Minibinder variants against bacterial tRNA pseudouridine synthase B

The binder covered a stretch of β-sheet and its bordering loops on bacterial tRNA pseudouridine synthase B, a surface where nonpolar side chains lay among glutamates and other polar groups. All structures here were computed, and every gain, loss or tie was a calculated estimate, not a measurement.

Target sequence: MDGILPVYKPVGMTSFDVIRAFKRTVVPDYKIGHGGTLDPFAEGLLLLLLGKATKQMNTLMALPKTYQAMAVLGARSDTLDRTGKIEQCGGVIVSQNQIEVVAKDFVGEIEQKIPEYSAAKVNGVPRYKLAREGKVQVQKSKLVTIYNLEIINSNYLNNRSIVEFEATVSSGTYIRQLSYDLFRTLGVESYLETLMRTQIGNYTMGNCAQVTDFETEEWKGKVKLLLLPVRDE

Starting binder, 80 residues: LEVFRQARRTNREFRSVIRNNPVDTDANIAEVERLLRKAEALVRESEVYGGNEAERQRIEARDDVYRRQFFLKGVDRERE

Computed backbone of the complex, before any changes:
């Protein structure tokens, strides 16, 4: 079977867990990969690459990505997200307009620090393993492009500001770091509460397979209904 | 076509509720959940319409449903 399968990855699963769930029912005699990792705390669009489509993995991984995220202001996290150790930093009052003004300065090419808690590797070892062992490596950064950064809303809940935003970014951009850097420009501590990938290039969530679909025997016959053609290059 | 207009109206109403009110009361959360269920039903109803334009609008409506579900998950964690 050859093609690209859009899948909605739920919170709590790794990208590999999704492939494993797919294999339980379909039992493929063909290669399977994915077109870009999502962190376990994140959710949304994951592309499974079936058969010949695996040859296009690098092309698909290089596509721009769109994310929708929710940040909590006034606290910080060592992982830059809700899964880390949260430290409260006091009340914060910033307007959506103040955030929008700063967000405009992030559009374009920026230099981004690579988070300590990431899958990026140093000498073949993922940075998250080094950080968990207390081994902080040489600080690294990379150039990324922010194509769009839109503040969707700002809410006040339980004496905390919650900011929802959407970002379209180049491959390899860390939204956790983008969010942190954005609010630090306002002198505000923050962490990412939720993260959803909504788009990879022109692929959207509109007709995603659900992981619960993989649990049915009927899925073997229905997978073709959601399968997209291998890309022409 | 009317089903897609209703879906877009439901999305605008959802965004208005969350913009103008803290989603931290049972009444506000119940209204947001009602709007989500209405949007889900409209997407399901839209499946009877064929053609490329209907499919594009259905995809957009499904994306909006996913975003509303995403928002509610974040709100629920804040209440815990």
């Amino acid at each position: 079977m050859d093609g690209i399968l859009p899948v909605y990855k739920p919170v709590g699963m790794t990208s590999f867990d999704v492939i494993r769930a797919f294999k339980r029912t379909v039992v493929p005699d063909y290669k399977i990969g994915h077109g870009g990792t999502l962190d376990p705390f994140a959710e949304g669009l994951l592309l499974l690459l079936l058969g010949k489509a695996t040859k296009q993995m690098n092309t698909l991984m290089a596509l721009p990505k769109t994310y929708q995220a929710m940040a909590v202001l006034g606290a910080r996290s060592d992982t830059l997200d809700r899964t880390g150790k949260i430290e409260q930093c006091g009340g914060v009052i910033v307007s959506q307009n103040q955030i929008e003004v700063v967000a405009k300065d992030f559009v374009g090419e920026i230099e981004q620090k690579i988070p300590e808690y990431s899958a990026a590797k140093v000498n073949g070892v993922p940075r998250y393993k080094l950080a968990r062992e207390g081994k902080v490596q040489v600080q690294k950064s990379k150039l990324v492009t922010i194509y769009n950064l839109e503040i969707i809303n700002s809410n006040y809940l339980n004496n905390r500001s919650i900011v929802e935003f959407e970002a379209t970014v180049s491959s390899g951009t860390y939204i956790r770091q983008l969010s942190y850097d954005l609010f630090r420009t306002l002198g505000v501590e923050s962490y990412l509460e939720t993260l959803m990938r909504t788009q990879i290039g022109n692929y959207t969530m509109g007709n995603c397979a659900q992981v619960t679909d993989f649990e049915t025997e009927e899925w073997k016959g229905k997978v073709k209904l959601l399968l997209l053609p291998v890309r022409d290059e | 076509l009317e089903v897609f207009r209703q879906a877009r109206r439901t999305n605008r109403e959802f965004r208005s509720v969350i913009r103008n009110n803290p989603v931290d009361t049972d009444a506000n959360i119940a209204e947001v959940e009602r709007l989500l269920r209405k949007a889900e039903a409209l997407v399901r109803e839209s499946e009877v319409y064929g053609g490329n334009e209907a499919e594009r609008q259905r995809i957009e409506a499904r994306d909006d449903v996913y975003r509303r579900q995403f928002f509610l998950k974040g709100v629920d964690r804040e209440r815990e």

At the start, the binder made nearly all its contacts through helix 3, which ran from the target's Gly206 and Asn207, across Met196 and Met70, to Leu157. Each mutant carried one or more swaps in the binder and was compared with the reference, meaning the best design up to that point.

1. E55K, D63L and F70E were combined in helix 3. Glu55 had hydrogen-bonded to target Asn207, and Asp63 to the backbone of target Met205 and Gly206. Phe70 had rested on target Glu43, Gln68, Ala69, Thr194, Leu195 and Met196. The mutant was predicted to bind worse and had no reliable pose. Putting a charge in the ring's place may have been costly, but the swaps could not be judged separately.

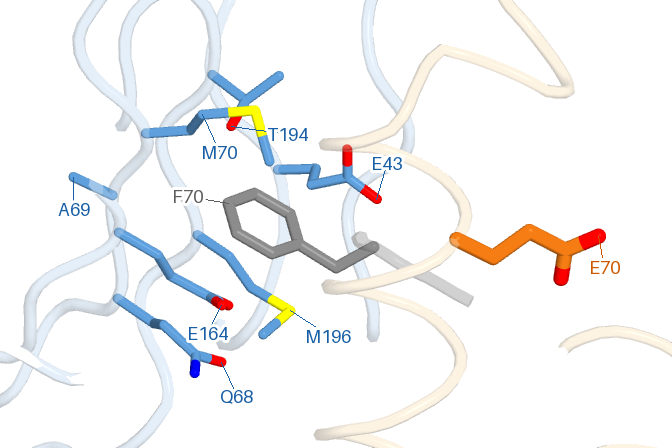
F70E overlaid on the reference pose near target Glu43, Gln68 and Met196, with the old side chain gray, the new one orange and target residues blue. Here and below, any dashes link polar atoms that lie close in one sampled model; the text follows the consensus of the predictions, so the two can differ.

2. E55R alone reversed the charge of the glutamate that bonded to target Asn207. Predicted binding was weaker, and the binder's placement was uncertain. A carboxylate can accept a hydrogen bond from asparagine, a role arginine probably could not fill.

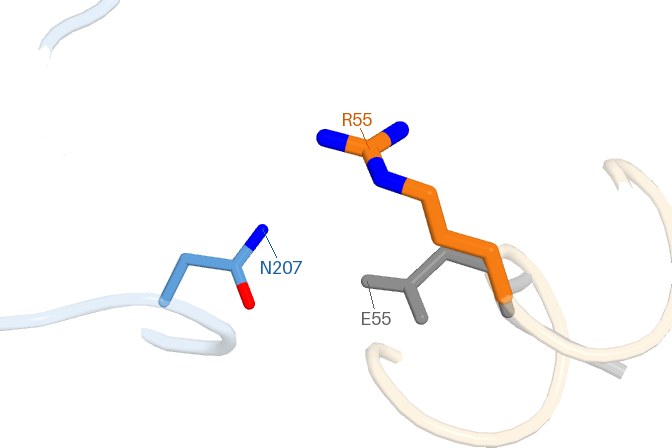
E55R beside target Asn207.

3. F70L put a smaller aliphatic side chain in place of the ring spanning the target strands that carry Gln68 and Met196. The mutant underperformed in silico and gave no dependable contacts. Leucine is also nonpolar, so the ring's breadth and flatness probably mattered.

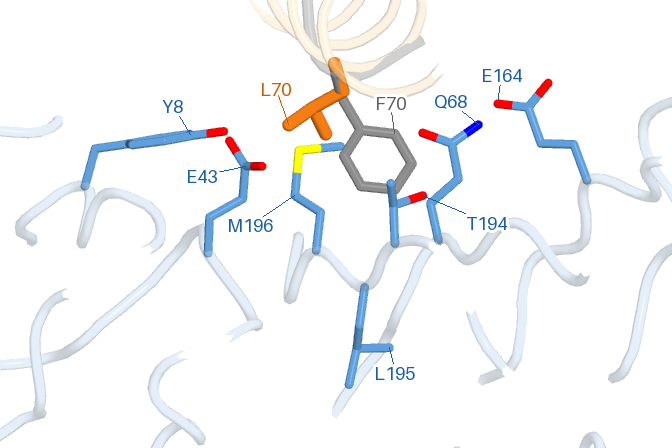
F70L overlaid on the reference pose, with target Gln68, Thr194 and Met196.

4. R77W, late in helix 3, replaced an arginine that lay against target Arg82 despite their shared charge. It was inferior by the score, with no trustworthy pose. Any relief of repulsion may have been outweighed by fitting a rigid indole into polar surroundings.

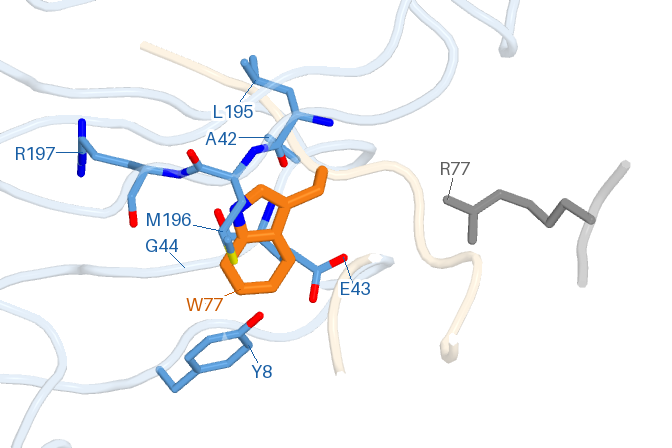
R77W overlaid on the reference pose, with target Glu43, Leu195 and Arg197.

5. I18S shortened a helix 1 residue that only grazed target Asn153, Asn155 and Glu164. The mutant was predicted to bind worse and could not be placed reliably. Such faint contacts did not explain the loss, though serine may have weakened the binder's own helical packing.

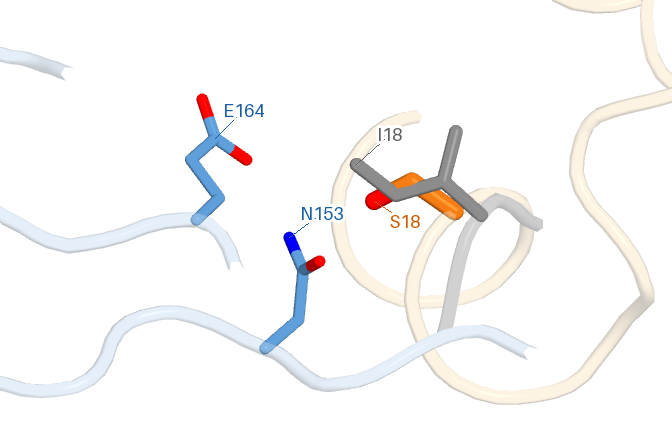
I18S overlaid on the reference pose near target Asn153 and Glu164.

6. R19F, D24L and D63H came together. Arg19 in helix 1 had brushed target Ile152 and Asn155, loop residue Asp24 had leaned on target Leu157, and Asp63 had bonded to the backbone of target Met205 and Gly206. Predicted binding was weaker. No clear pose emerged, and no single swap could be blamed.

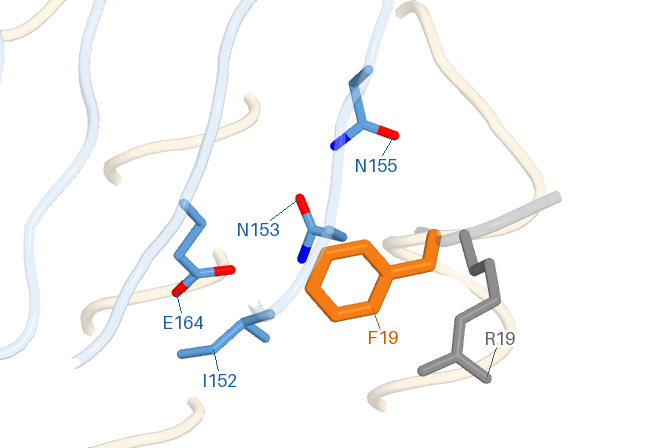
R19F overlaid on the reference pose near target Ile152, Asn153 and Asn155.

7. E78L changed the end of helix 3. Glu78 had touched target Leu157 and formed a salt bridge with Arg160, but also sat near the target's like-charged Glu193. The mutant was predicted to bind far better and became the reference, carrying E78L forward. Leu78 nestled against target Val72, Leu157 and Glu193 and kept the backbone hydrogen bond to Asn158. Nonpolar contact and relief of repulsion probably outweighed the lost salt bridge. Elsewhere, binder Val23 and Arg67 gained hydrogen bonds to target Asn155 and Gln68 respectively, while binder Asp63 lost its bonds to the target backbone.

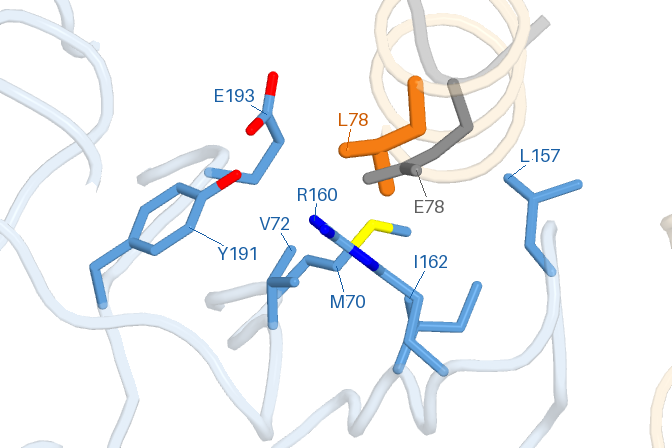
E78L among target Val72, Leu157, Arg160 and Glu193.

8. N52A trimmed a residue early in helix 3 that had no lasting contact with the target. Predicted binding was about the same, and the reference stood. Binder Ile18 now touched target Asn153, but Ala52 also stayed clear of the target, which likely explained the tie.

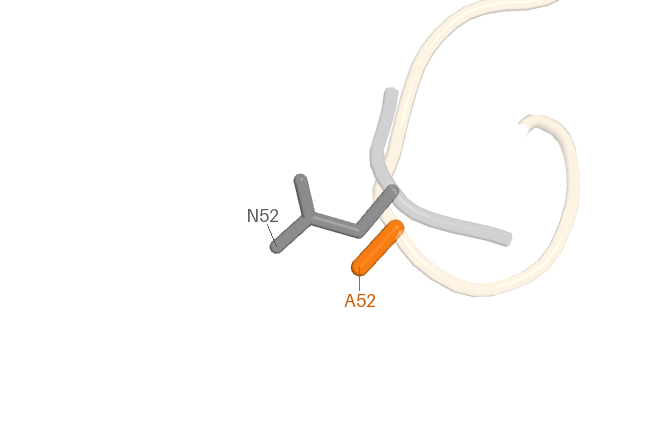
N52A, with no target residue close enough to draw.

9. R15K exchanged positive side chains at a helix 1 position without a stable target partner. The mutant was about level by the score and was not kept. Lysine found no partner either, so the interface apparently had little to gain or lose.

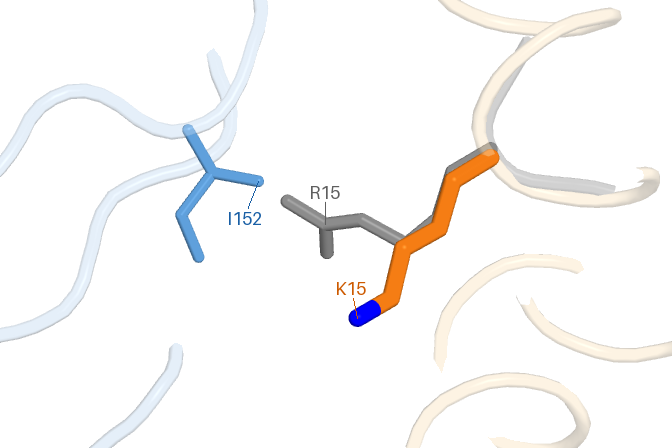
R15K near target Ile152.

10. D63L, R67P and R68K altered the middle of helix 3. Asp63 had lain against target Met205, and Arg68 had skimmed target Gln68. Arg67 had made a hydrogen bond to target Gln68, a salt bridge with Glu166 and contact with Thr198. Predicted binding was far weaker. Leu63 touched target Met205 and Gly206, but Pro67 hardly reached target Gln68, Lys68 had no steady partner, and binder Phe71 left target Met70. Proline was the likeliest cause, since it removed the salt bridge and tends to distort helices, though it was not tested alone.

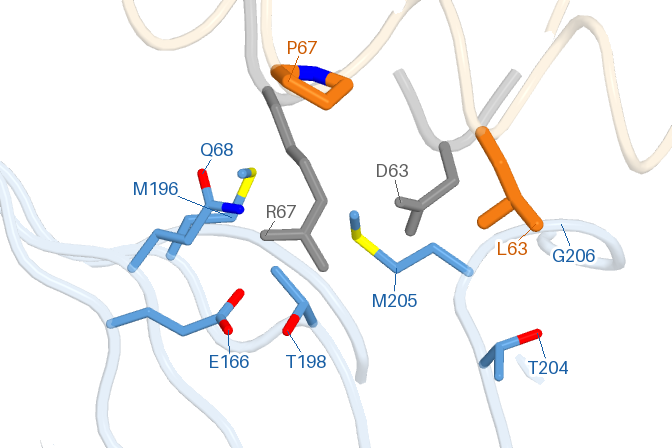
R67P and D63L with target Gln68, Glu166, Thr198 and Met205.

11. I59H, R67Y and K73N were spread along helix 3. Ile59 had covered target Gly206 and Asn207, while Arg67 and Lys73 had paired with target Glu166 and Glu43 respectively. This combination underperformed in silico. His59 kept the same neighbours, Tyr67 met target Gln68 and Met196 and bonded to Glu164, and Asn73 scarcely reached target Glu43. The new contacts probably failed to repay the lost salt bridges.

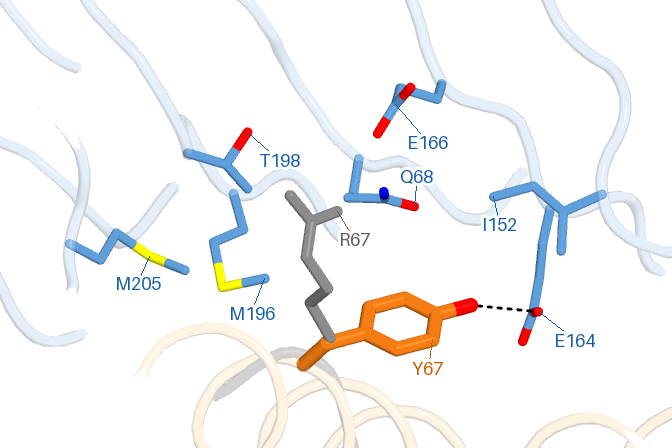
R67Y among target Gln68, Glu164, Glu166 and Met196.

12. Y66P replaced a helix 3 tyrosine that sat against target Tyr8 and Met205 and hydrogen-bonded to Gln210. The mutant was far inferior by the score, and its pose was unresolved. Proline offers neither an aromatic face nor a hydroxyl, and it may also have kinked the main binding helix.

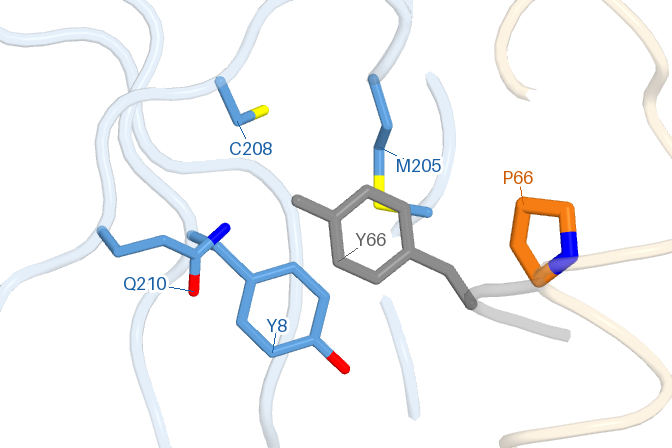
Y66P with target Tyr8, Met205 and Gln210.

13. D63Y put a large ring where aspartate touched target Met205. The design was predicted to bind far worse, with no reliable placement. Tyrosine may have crowded the target loop. The earlier mutants with leucine or histidine here had also lost ground, though both came with other swaps.

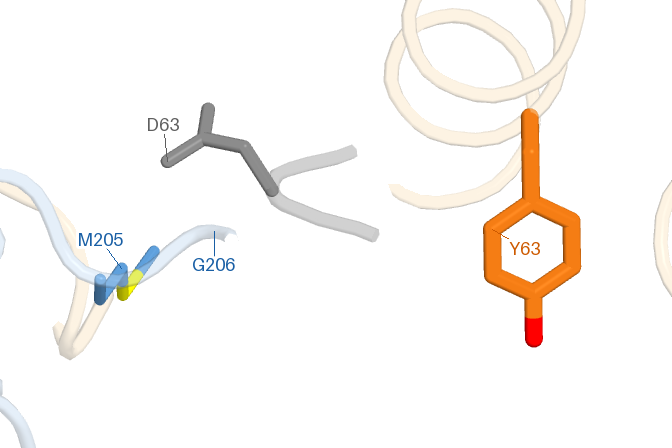
D63Y overlaid on the reference pose beside target Met205 and Gly206.

14. K73R changed the lysine that formed a salt bridge with target Glu43. Predicted binding was essentially unchanged, so lysine stayed. Arg73 kept the bridge and added a hydrogen bond to target Tyr8, suggesting that the charge mattered more than the group carrying it.

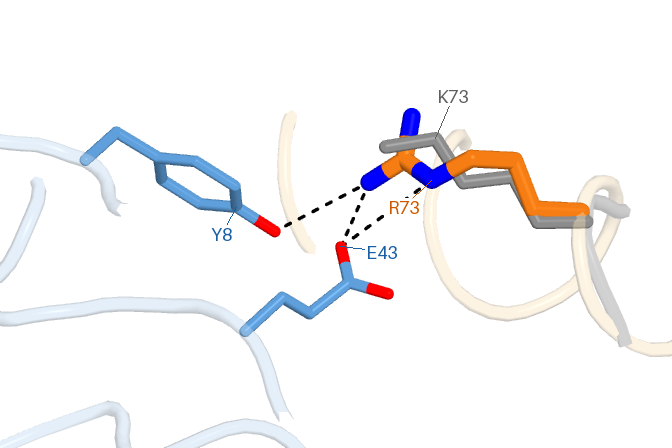
K73R with target Tyr8 and Glu43.

15. P22T, F70W and F71Y were made together. Loop residue Pro22 had lightly touched target Asn155 and Tyr156, Phe70 had covered the patch around target Gln68 and Met196, and Phe71 had contacted target Met70 and Glu164. The mutant roughly tied in silico and was not adopted. Trp70 covered much the same patch, reached target Met70 and Glu164, and bonded to Thr194. Tyr71 stayed on target Met70, and Thr22 grazed target Tyr156. Binder Ile18, Asn21 and Val23 lost backbone bonds to target Asn155, so gains and losses may have cancelled.

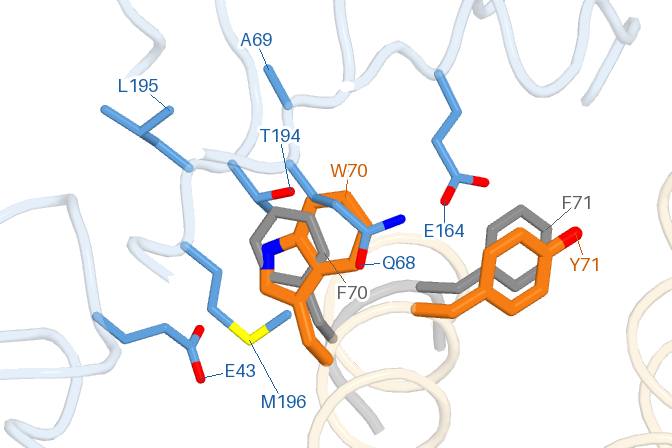
F70W and F71Y with target Gln68, Glu164, Thr194 and Met196.

16. L78N placed a polar amide of similar size where leucine lay against target Val72, Leu157 and Glu193. Predicted binding was far weaker, and no dependable pose was found. With leucine ranking well above both glutamate and asparagine, this site appeared to reward nonpolar contact, beyond the mere removal of a negative charge.

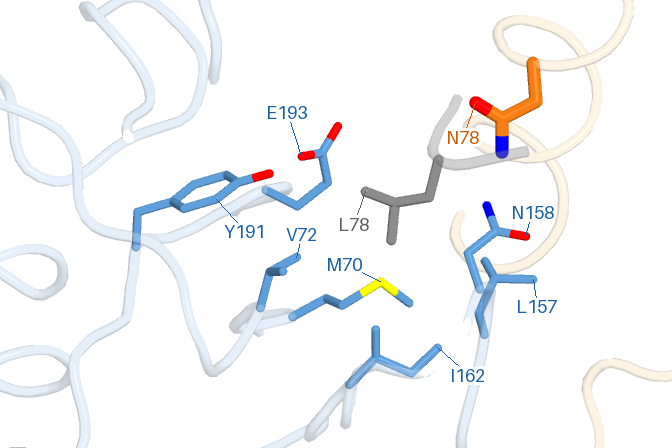
L78N overlaid on the reference pose among target Val72, Leu157 and Glu193.

17. D24L, N52A and R68M were combined. Asp24 had rested on target Leu157, Asn52 had lacked a steady partner, and Arg68 had only brushed target Gln68. The mutant outperformed the reference in silico and replaced it. Leu24 lay against target Asn155, and the backbones of binder Pro22 and Leu24 hydrogen-bonded to that of target Tyr156. Ala52 and Met68 made no lasting target contact. Binder Arg15 gained a salt bridge with target Glu164, while binder Val23 and Leu78 lost touch with target Asn155 and Leu157 respectively. Pairing of the loop with the target strand was a plausible reason for the gain. However, D24L was never isolated and had also been part of the inferior mutant 6, and N52A alone had been neutral.

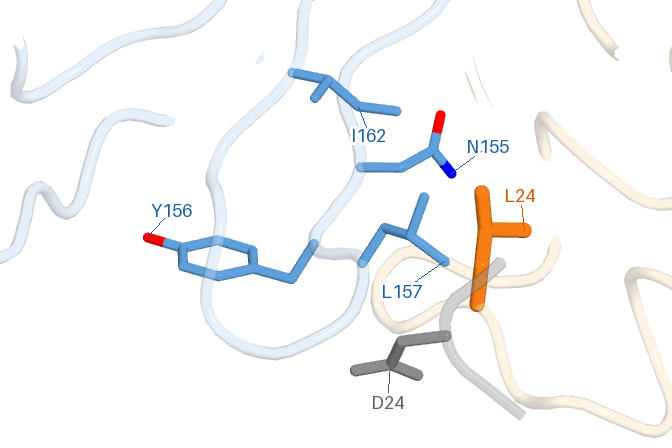
D24L with target Asn155, Tyr156 and Leu157, the old binder overlaid on the new pose.

The best design overall was mutant 17, which carried D24L, N52A, R68M and E78L. It was predicted to bind far better than the start, and its interface was modelled with confidence.

Final binder: LEVFRQARRTNREFRSVIRNNPVLTDANIAEVERLLRKAEALVRESEVYGGAEAERQRIEARDDVYRMQFFLKGVDRLRE

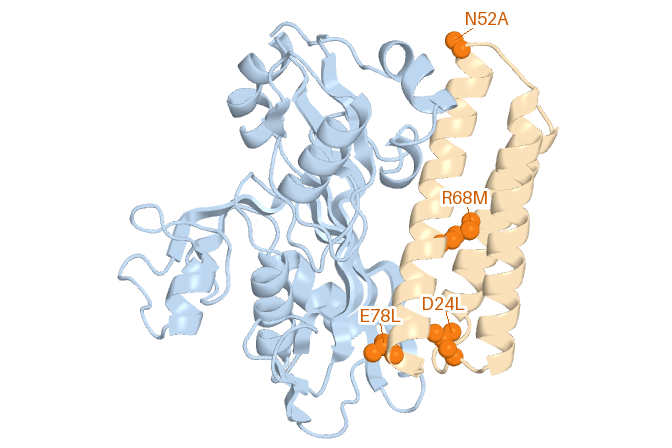
The whole final complex, with the target pale blue, the binder pale orange and side chains that differ from the start as orange spheres.

Against this target, the predictions favored an unbroken helix with aromatic side chains at the centre of the interface. Binder Tyr66 lay on target Tyr8 and Met205, Phe70 on the patch around target Gln68 and Met196, and Phe71 on target Met70. Position 70 seemed to need a ring, with tryptophan tolerated in combination. The clearest gain from one swap came from leucine at binder position 78, beside target Val72.

Around this core, the predictions favored positive side chains facing target glutamates: arginine at 67 for Glu166, and lysine or arginine at 73 for Glu43. They also favored keeping binder Ile18, Glu55, Asp63 and Arg77, and the best design paired its loop backbone at 22 and 24 with target Tyr156. Binder positions 15 and 52 tolerated the mild swaps tried. The predictions argued against proline in the middle of helix 3, a bulky side chain at 63, a positive charge at 55, giving up the salt bridges at 67 and 73 together, and a polar or acidic residue at 78.